Interviewer: The target is a DUF7147 domain-containing protein: MIQRFIELGQGYGDLFELCELMKTNHNRIHHTFVFVSEKDGNKVASVAVALKPVGESKFMPIYICREGIPYNPEKQSKRFEIFENAVKERDQLLITLEVKHSSIYVDPTLYYQYLIGVLRLYHYIPYLH

The starting nanobody, numbered sequentially along its chain, is: DVQLVESGGGLVQAGGSLGLSCAASGTIYRILLMGWYRQAPGKQREMVATSDIGGDTNYADSAKGRFTISRDNAKNTVYLQMNSLKPEDTAVYYCNYVILLRSLELEEYWGQGTQVTVSS

Co-folded model of the target and the binder:
Amino acid sequence: MIQRFIELGQGYGDLFELCELMKTNHNRIHHTFVFVSEKDGNKVASVAVALKPVGESKFMPIYICREGIPYNPEKQSKRFEIFENAVKERDQLLITLEVKHSSIYVDPTLYYQYLIGVLRLYHYIPYLH
Amino acid sequence: DVQLVESGGGLVQAGGSLGLSCAASGTIYRILLMGWYRQAPGKQREMVATSDIGGDTNYADSAKGRFTISRDNAKNTVYLQMNSLKPEDTAVYYCNYVILLRSLELEEYWGQGTQVTVSS
Repeated sequence: MIQRFIELGQGYGDLFELCELMKTNHNRIHHTFVFVSEKDGNKVASVAVALKPVGESKFMPIYICREGIPYNPEKQSKRFEIFENAVKERDQLLITLEVKHSSIYVDPTLYYQYLIGVLRLYHYIPYLH
Repeated sequence: DVQLVESGGGLVQAGGSLGLSCAASGTIYRILLMGWYRQAPGKQREMVATSDIGGDTNYADSAKGRFTISRDNAKNTVYLQMNSLKPEDTAVYYCNYVILLRSLELEEYWGQGTQVTVSS
């Protein structure tokens, strides 16, 4: 089994692509996530969609828009609401996890290894082998 | 629709080398995974090597140090360089792609297979 974060970007166009991926693949959604992190006192969200494993390799893509959305549960941004509504329209549970900010890691590869570890620890994605 | 076309198989003596290639064409938005599998007579199909969209590679133990997977993203083509071939490498080799189509549907595709025969 191969589990791979696929980063889309931080703009509105990337968020709309993520929502369209959910729509087109709605019967293959494994989980949807919000990863809440903080840098310099400012909370930000990453939004992600994991699809069910596909093919002989059991390839599991996890599409992510990383740390581009202001996060405030008292007053969520328009970007957050766009993702949240897309999840709700597809009857999916939105899983919110508090995670470290990517700036702690020297490169995105290590950060995504960390996120994979978190998701396995909480049993949101299966262990390899 | 996506089509995969393999080439490069054939007959080679033990200790020799072969290069395989597989090109994808069609309504492709993103290729998420490229790979090579093989099936010997009377055996189950097994993974040989994979290369994902981020460039991470994985090899079966039987292929490590002898085989090299590479890719040309501009040509949607995956390669398998096979060195130090052994008779037990004799099999039909298949390329396998996991593709995000322009429709944003996620699909798996297989090539037709190419025979590799290693004589002792």

Designer: Every structure and outcome here is computed rather than measured.

Interviewer: The first step mutates the binder's leucine 32 to methionine, in CDR1, where leucine rests against the target's Ile6 and Phe59. Would ordering it give me a better binder?

Designer: Yes, a better one is predicted, and it becomes the running best. Methionine keeps both contacts and reaches the target's Tyr63. Its flexible, nonpolar chain probably suits this hydrophobic patch.

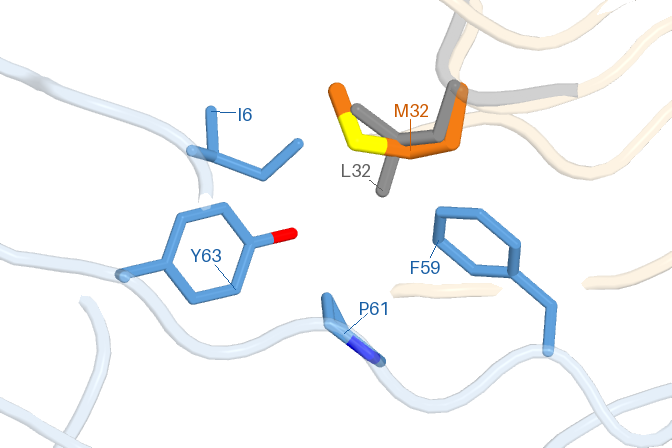
Leucine 32 to methionine, with the old side chain gray, the new one orange, and target Ile6, Phe59, Pro61 and Tyr63 blue. Throughout, dashed lines are the polar contacts of just the one model drawn; the text follows the consensus of the predictions, so the two can differ.

Interviewer: CDR1's Arg30 forms a salt bridge with target Glu17. Does arginine 30 to leucine enhance affinity?

Designer: No, predicted affinity is comparable, so arginine stays. Leucine finds no stable partner, while binder Leu106 picks up target Leu51. The bridge seems dispensable.

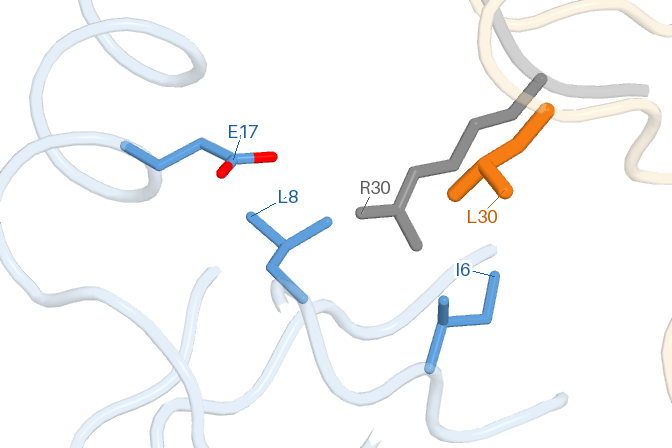
Arginine 30 to leucine, with target Ile6, Leu8 and Glu17.

Interviewer: CDR1's Leu33 lies against target Ile2 and Phe59. Does leucine 33 to tyrosine improve, impair or maintain binding?

Designer: It likely impairs it. Tyrosine keeps those contacts and adds target Ser57, but its larger, more polar ring may fit less comfortably.

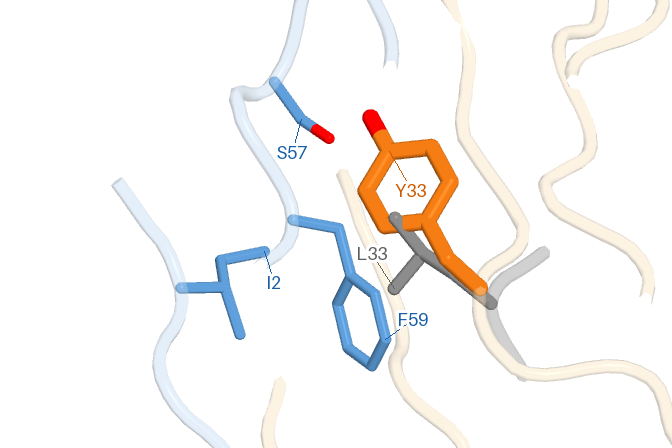
Leucine 33 to tyrosine, with target Ile2, Ser57 and Phe59.

Interviewer: Would leucine 33 to arginine, at that same patch, give me a better binder?

Designer: No, a far worse one is predicted, and the nanobody cannot be placed reliably. A charge is probably unwelcome against these nonpolar residues. Leucine stays.

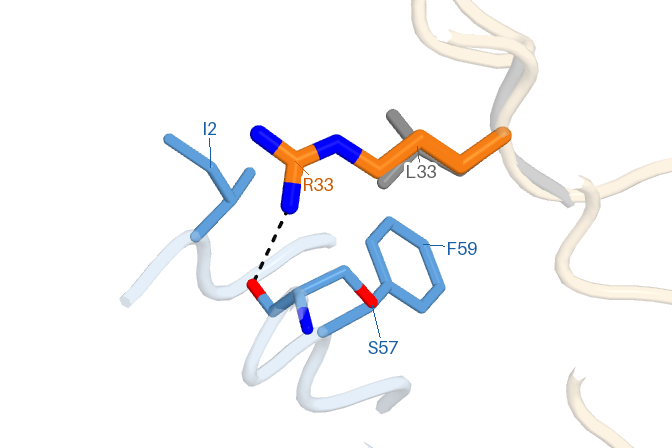
Leucine 33 to arginine, with target Ile2, Ser57 and Phe59.

Interviewer: CDR2's Gly54 grazes target Arg4. Does glycine 54 to lysine enhance affinity?

Designer: No, predicted affinity is greatly diminished. Lysine only brushes target Phe5, so the contacts explain little. The loop may need glycine's flexibility, or Arg4 may repel the added charge.

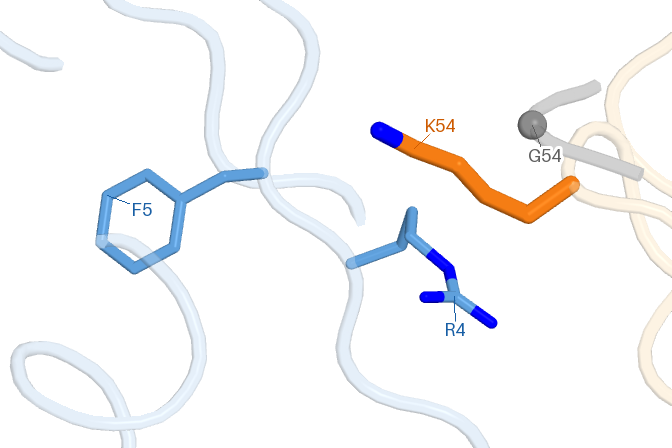
Glycine 54 to lysine, with target Arg4 and Phe5.

Interviewer: CDR3's Leu106 sits against target Val54 and Pro61. What is your estimate for leucine 106 to glutamate?

Designer: It likely improves binding, and joins Met32 in the running best. Glutamate leaves Pro61, keeps Val54, and gains a salt bridge to target Arg28 and a backbone hydrogen bond to target Asn25. Binder Glu108 also takes over from binder Tyr37 in bonding to target Ser57. The new charge pair plausibly drives the gain.

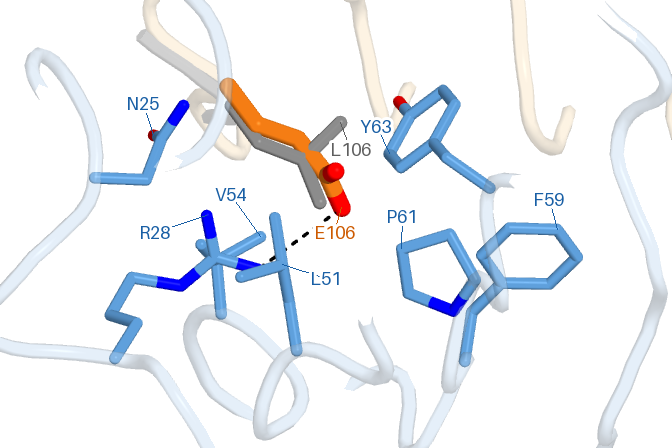
Leucine 106 to glutamate, with target Asn25, Arg28, Val54 and Pro61.

Interviewer: CDR3's Glu108 lies along target Gly55 and Glu56, hydrogen bonding to the Glu56 and Ser57 backbone and the Ser57 side chain. Would glutamate 108 to asparagine make a better binder?

Designer: No, a worse one is expected. Asparagine touches only target Val54, and is probably too short to make those bonds. Elsewhere, binder Leu33 loses target Ile2, while binder Asp52 meets target Phe59.

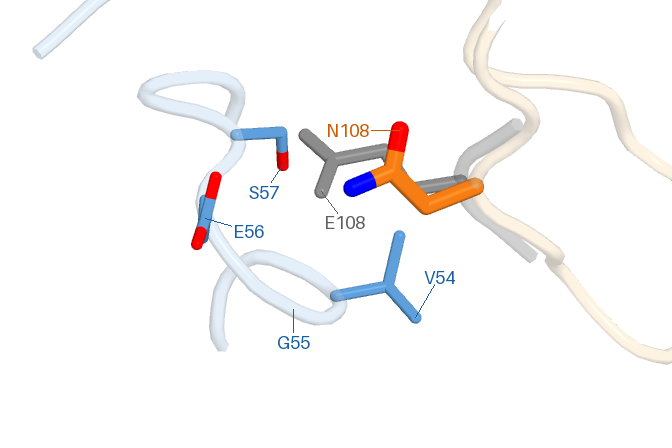
Glutamate 108 to asparagine, with target Val54, Gly55, Glu56 and Ser57.

Interviewer: Binder Glu106 pairs with target Arg28. Does glutamate 106 to arginine enhance affinity over the running best?

Designer: No, computed affinity is sharply diminished, and no dependable binding arrangement emerges. Repulsion between the two arginines is the likely cause.

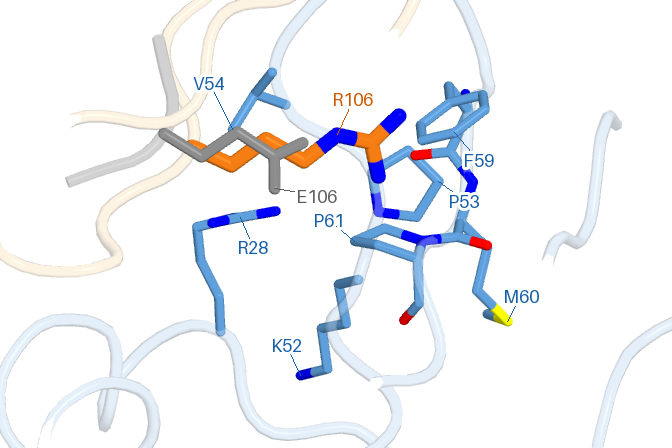
Glutamate 106 to arginine, overlaid on the earlier design's pose, with target Arg28, Val54, Phe59 and Pro61.

Interviewer: CDR2's Ile53 leans on target Arg4. How would isoleucine 53 to glutamine affect binding?

Designer: It likely impairs it. Glutamine merely skims target Ile6, and binder Val98 loses target Val54. A polar side chain may cover the arginine's hydrocarbon stem less well.

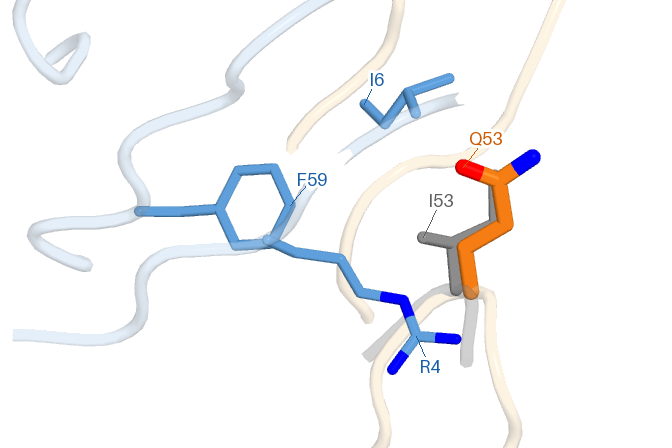
Isoleucine 53 to glutamine, with target Arg4, Ile6 and Phe59.

Interviewer: This step combines methionine 32 to leucine, asparagine 58 to arginine in CDR2, and glutamate 105 to leucine in CDR3. Beforehand, Met32 touches target Ile6, Phe59 and Tyr63, Asn58 grazes target Ile2, and Glu105 meets target Thr24. Would I get a better binder?

Designer: Yes, a better one is predicted, and all three carry forward. Leu32 keeps only Phe59, Arg58 settles against Ile2, and Leu105 stays on Thr24. Binder Tyr29 regains packing against target Glu17, while binder Val98 loses target Val54. Better packing at 58 or 105 may help, but no single mutation can take the credit.

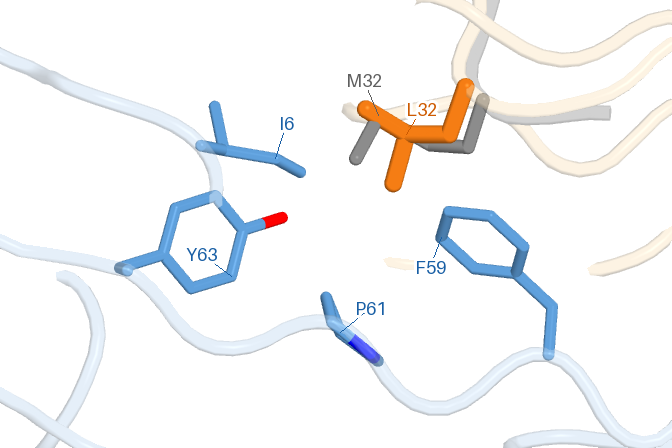
Methionine 32 to leucine, with target Ile6, Phe59, Pro61 and Tyr63.

Interviewer: CDR3's Glu107 hardly reaches target Val54. Does glutamate 107 to proline enhance affinity?

Designer: No, modelled affinity is greatly diminished. Proline makes no lasting contact, and the binder loses Leu100's contact with target Leu21, Glu106's bond to target Asn25, and Glu108's packing against target Glu56. Proline's rigid backbone probably distorts the loop.

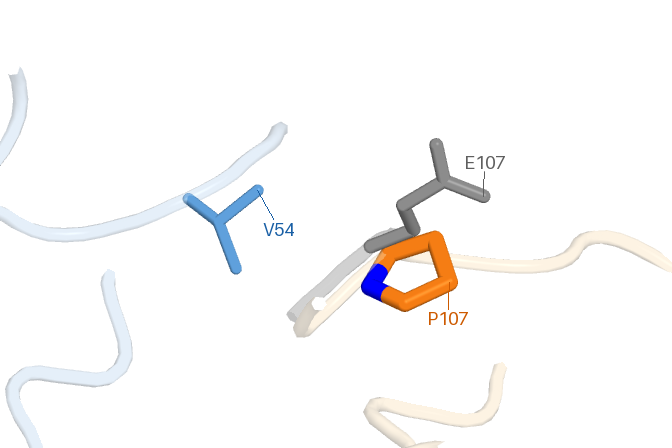
Glutamate 107 to proline, with target Val54.

Interviewer: Binder Leu32 now touches just target Phe59. What do you estimate for leucine 32 to arginine?

Designer: It likely impairs binding severely. Arginine reaches target Ile6, Phe59 and Tyr63, even hydrogen bonding to Tyr63, but burying its charge probably costs more than that repays. Binder Leu33, Arg45 and Ile53 also lose their respective links to target Phe59, Glu56 and Arg4.

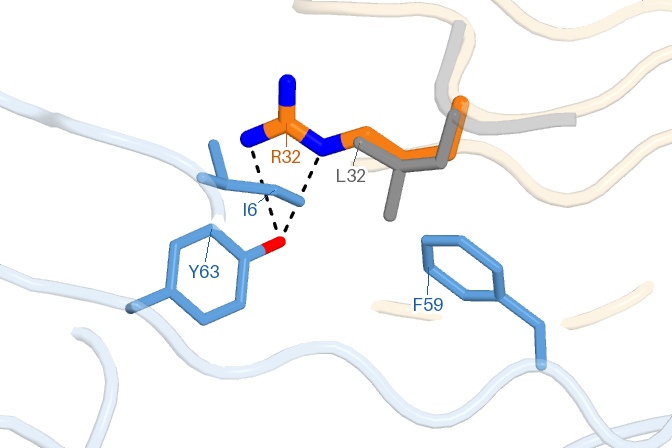
Leucine 32 to arginine, with target Ile6, Phe59 and Tyr63.

Interviewer: Binder Glu106 engages target Asn25, Arg28 and Val54. Would ordering glutamate 106 to leucine give me a better binder?

Designer: No, a far worse one is predicted. Leucine keeps Asn25 and Val54 and regains target Pro61, but gives up Arg28. Binder Tyr37 and Val98 recover contacts, while binder Asp56 loses its bridge to target Arg4 and binder Glu108 loses part of its hold. This again suggests that 106 needs a negative charge.

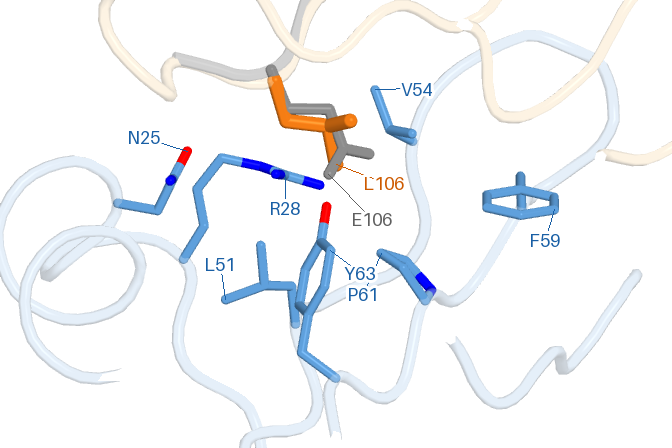
Glutamate 106 to leucine, with target Asn25, Arg28, Val54 and Pro61.

Interviewer: CDR2's Asp56 forms a salt bridge with target Arg4. Does aspartate 56 to tyrosine enhance affinity?

Designer: No, predicted affinity is comparable, so aspartate stays. Tyrosine lies against Arg4 and hydrogen bonds to target Gln113, perhaps offsetting the lost bridge. Binder Asp52 replaces binder Ile53 in packing against Arg4.

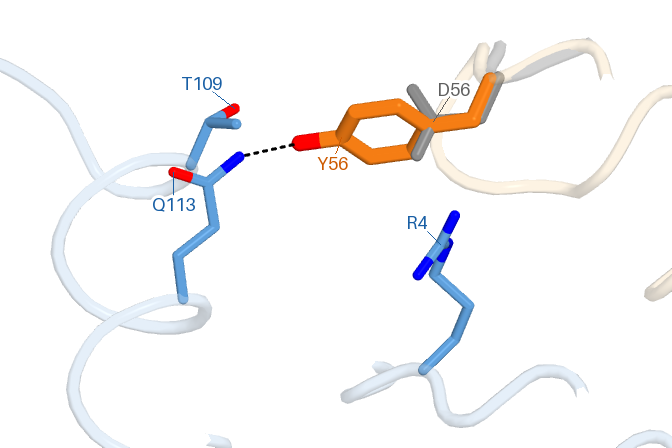
Aspartate 56 to tyrosine, with target Arg4, Thr109 and Gln113.

Interviewer: Binder Ile53 now contacts target Arg4 and Ile6. Does isoleucine 53 to serine improve, impair or maintain binding?

Designer: It likely impairs it. Serine only brushes Arg4. As with glutamine, the loss of a nonpolar side chain is the probable reason.

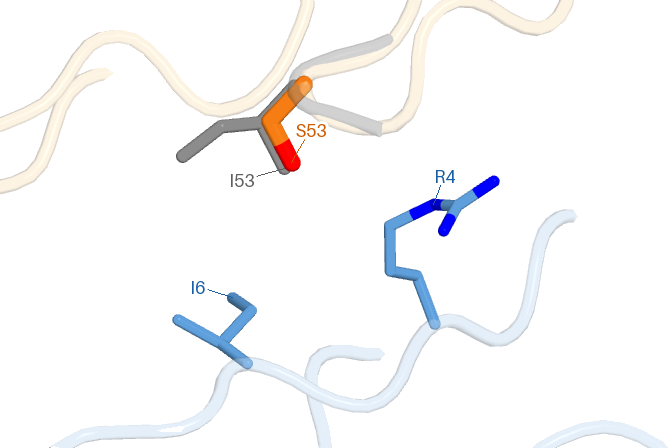
Isoleucine 53 to serine, with target Arg4 and Ile6.

Interviewer: Which design is best overall?

Designer: The one carrying asparagine 58 to arginine, glutamate 105 to leucine and leucine 106 to glutamate. Its interface is confidently modelled, and it is predicted to bind far better than the start: DVQLVESGGGLVQAGGSLGLSCAASGTIYRILLMGWYRQAPGKQREMVATSDIGGDTRYADSAKGRFTISRDNAKNTVYLQMNSLKPEDTAVYYCNYVILLRSLLEEEYWGQGTQVTVSS

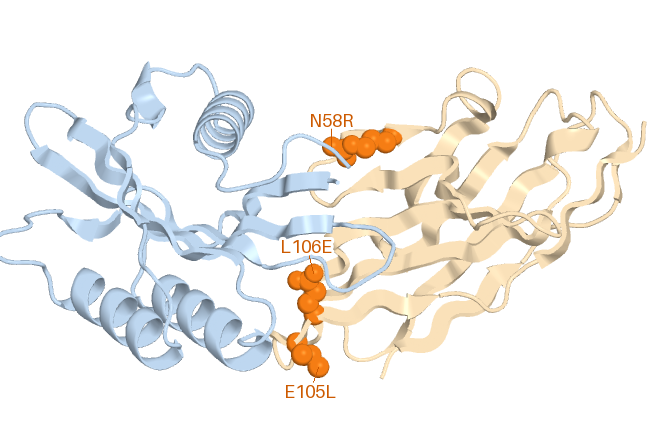
The final complex, with the target pale blue, the binder pale orange, and side chains that differ from the start as orange spheres.

Interviewer: What does this target want from a binder?

Designer: The predictions favor a nonpolar center with acidic residues beside it. Binder positions 32, 33 and 53 cover target Ile2, Arg4, Ile6 and Phe59, and do best with methionine or leucine at 32, leucine at 33 and isoleucine at 53. In CDR3, glutamate is favored at 106, facing target Arg28, and at 108, bonding to the target's loop at Glu56 and Ser57. Binder Arg58 and Leu105 are supported only as part of a combination, while positions 30 and 56 each tolerate a replacement that removes a salt bridge.

The predictions argue against arginine at binder positions 32, 33 or 106, tyrosine at 33, polar residues at 53, a return to leucine at 106 and asparagine at 108. They also disfavor lysine at 54 and proline at 107, where the original residues scarcely touch the target but may preserve the shape of their loops.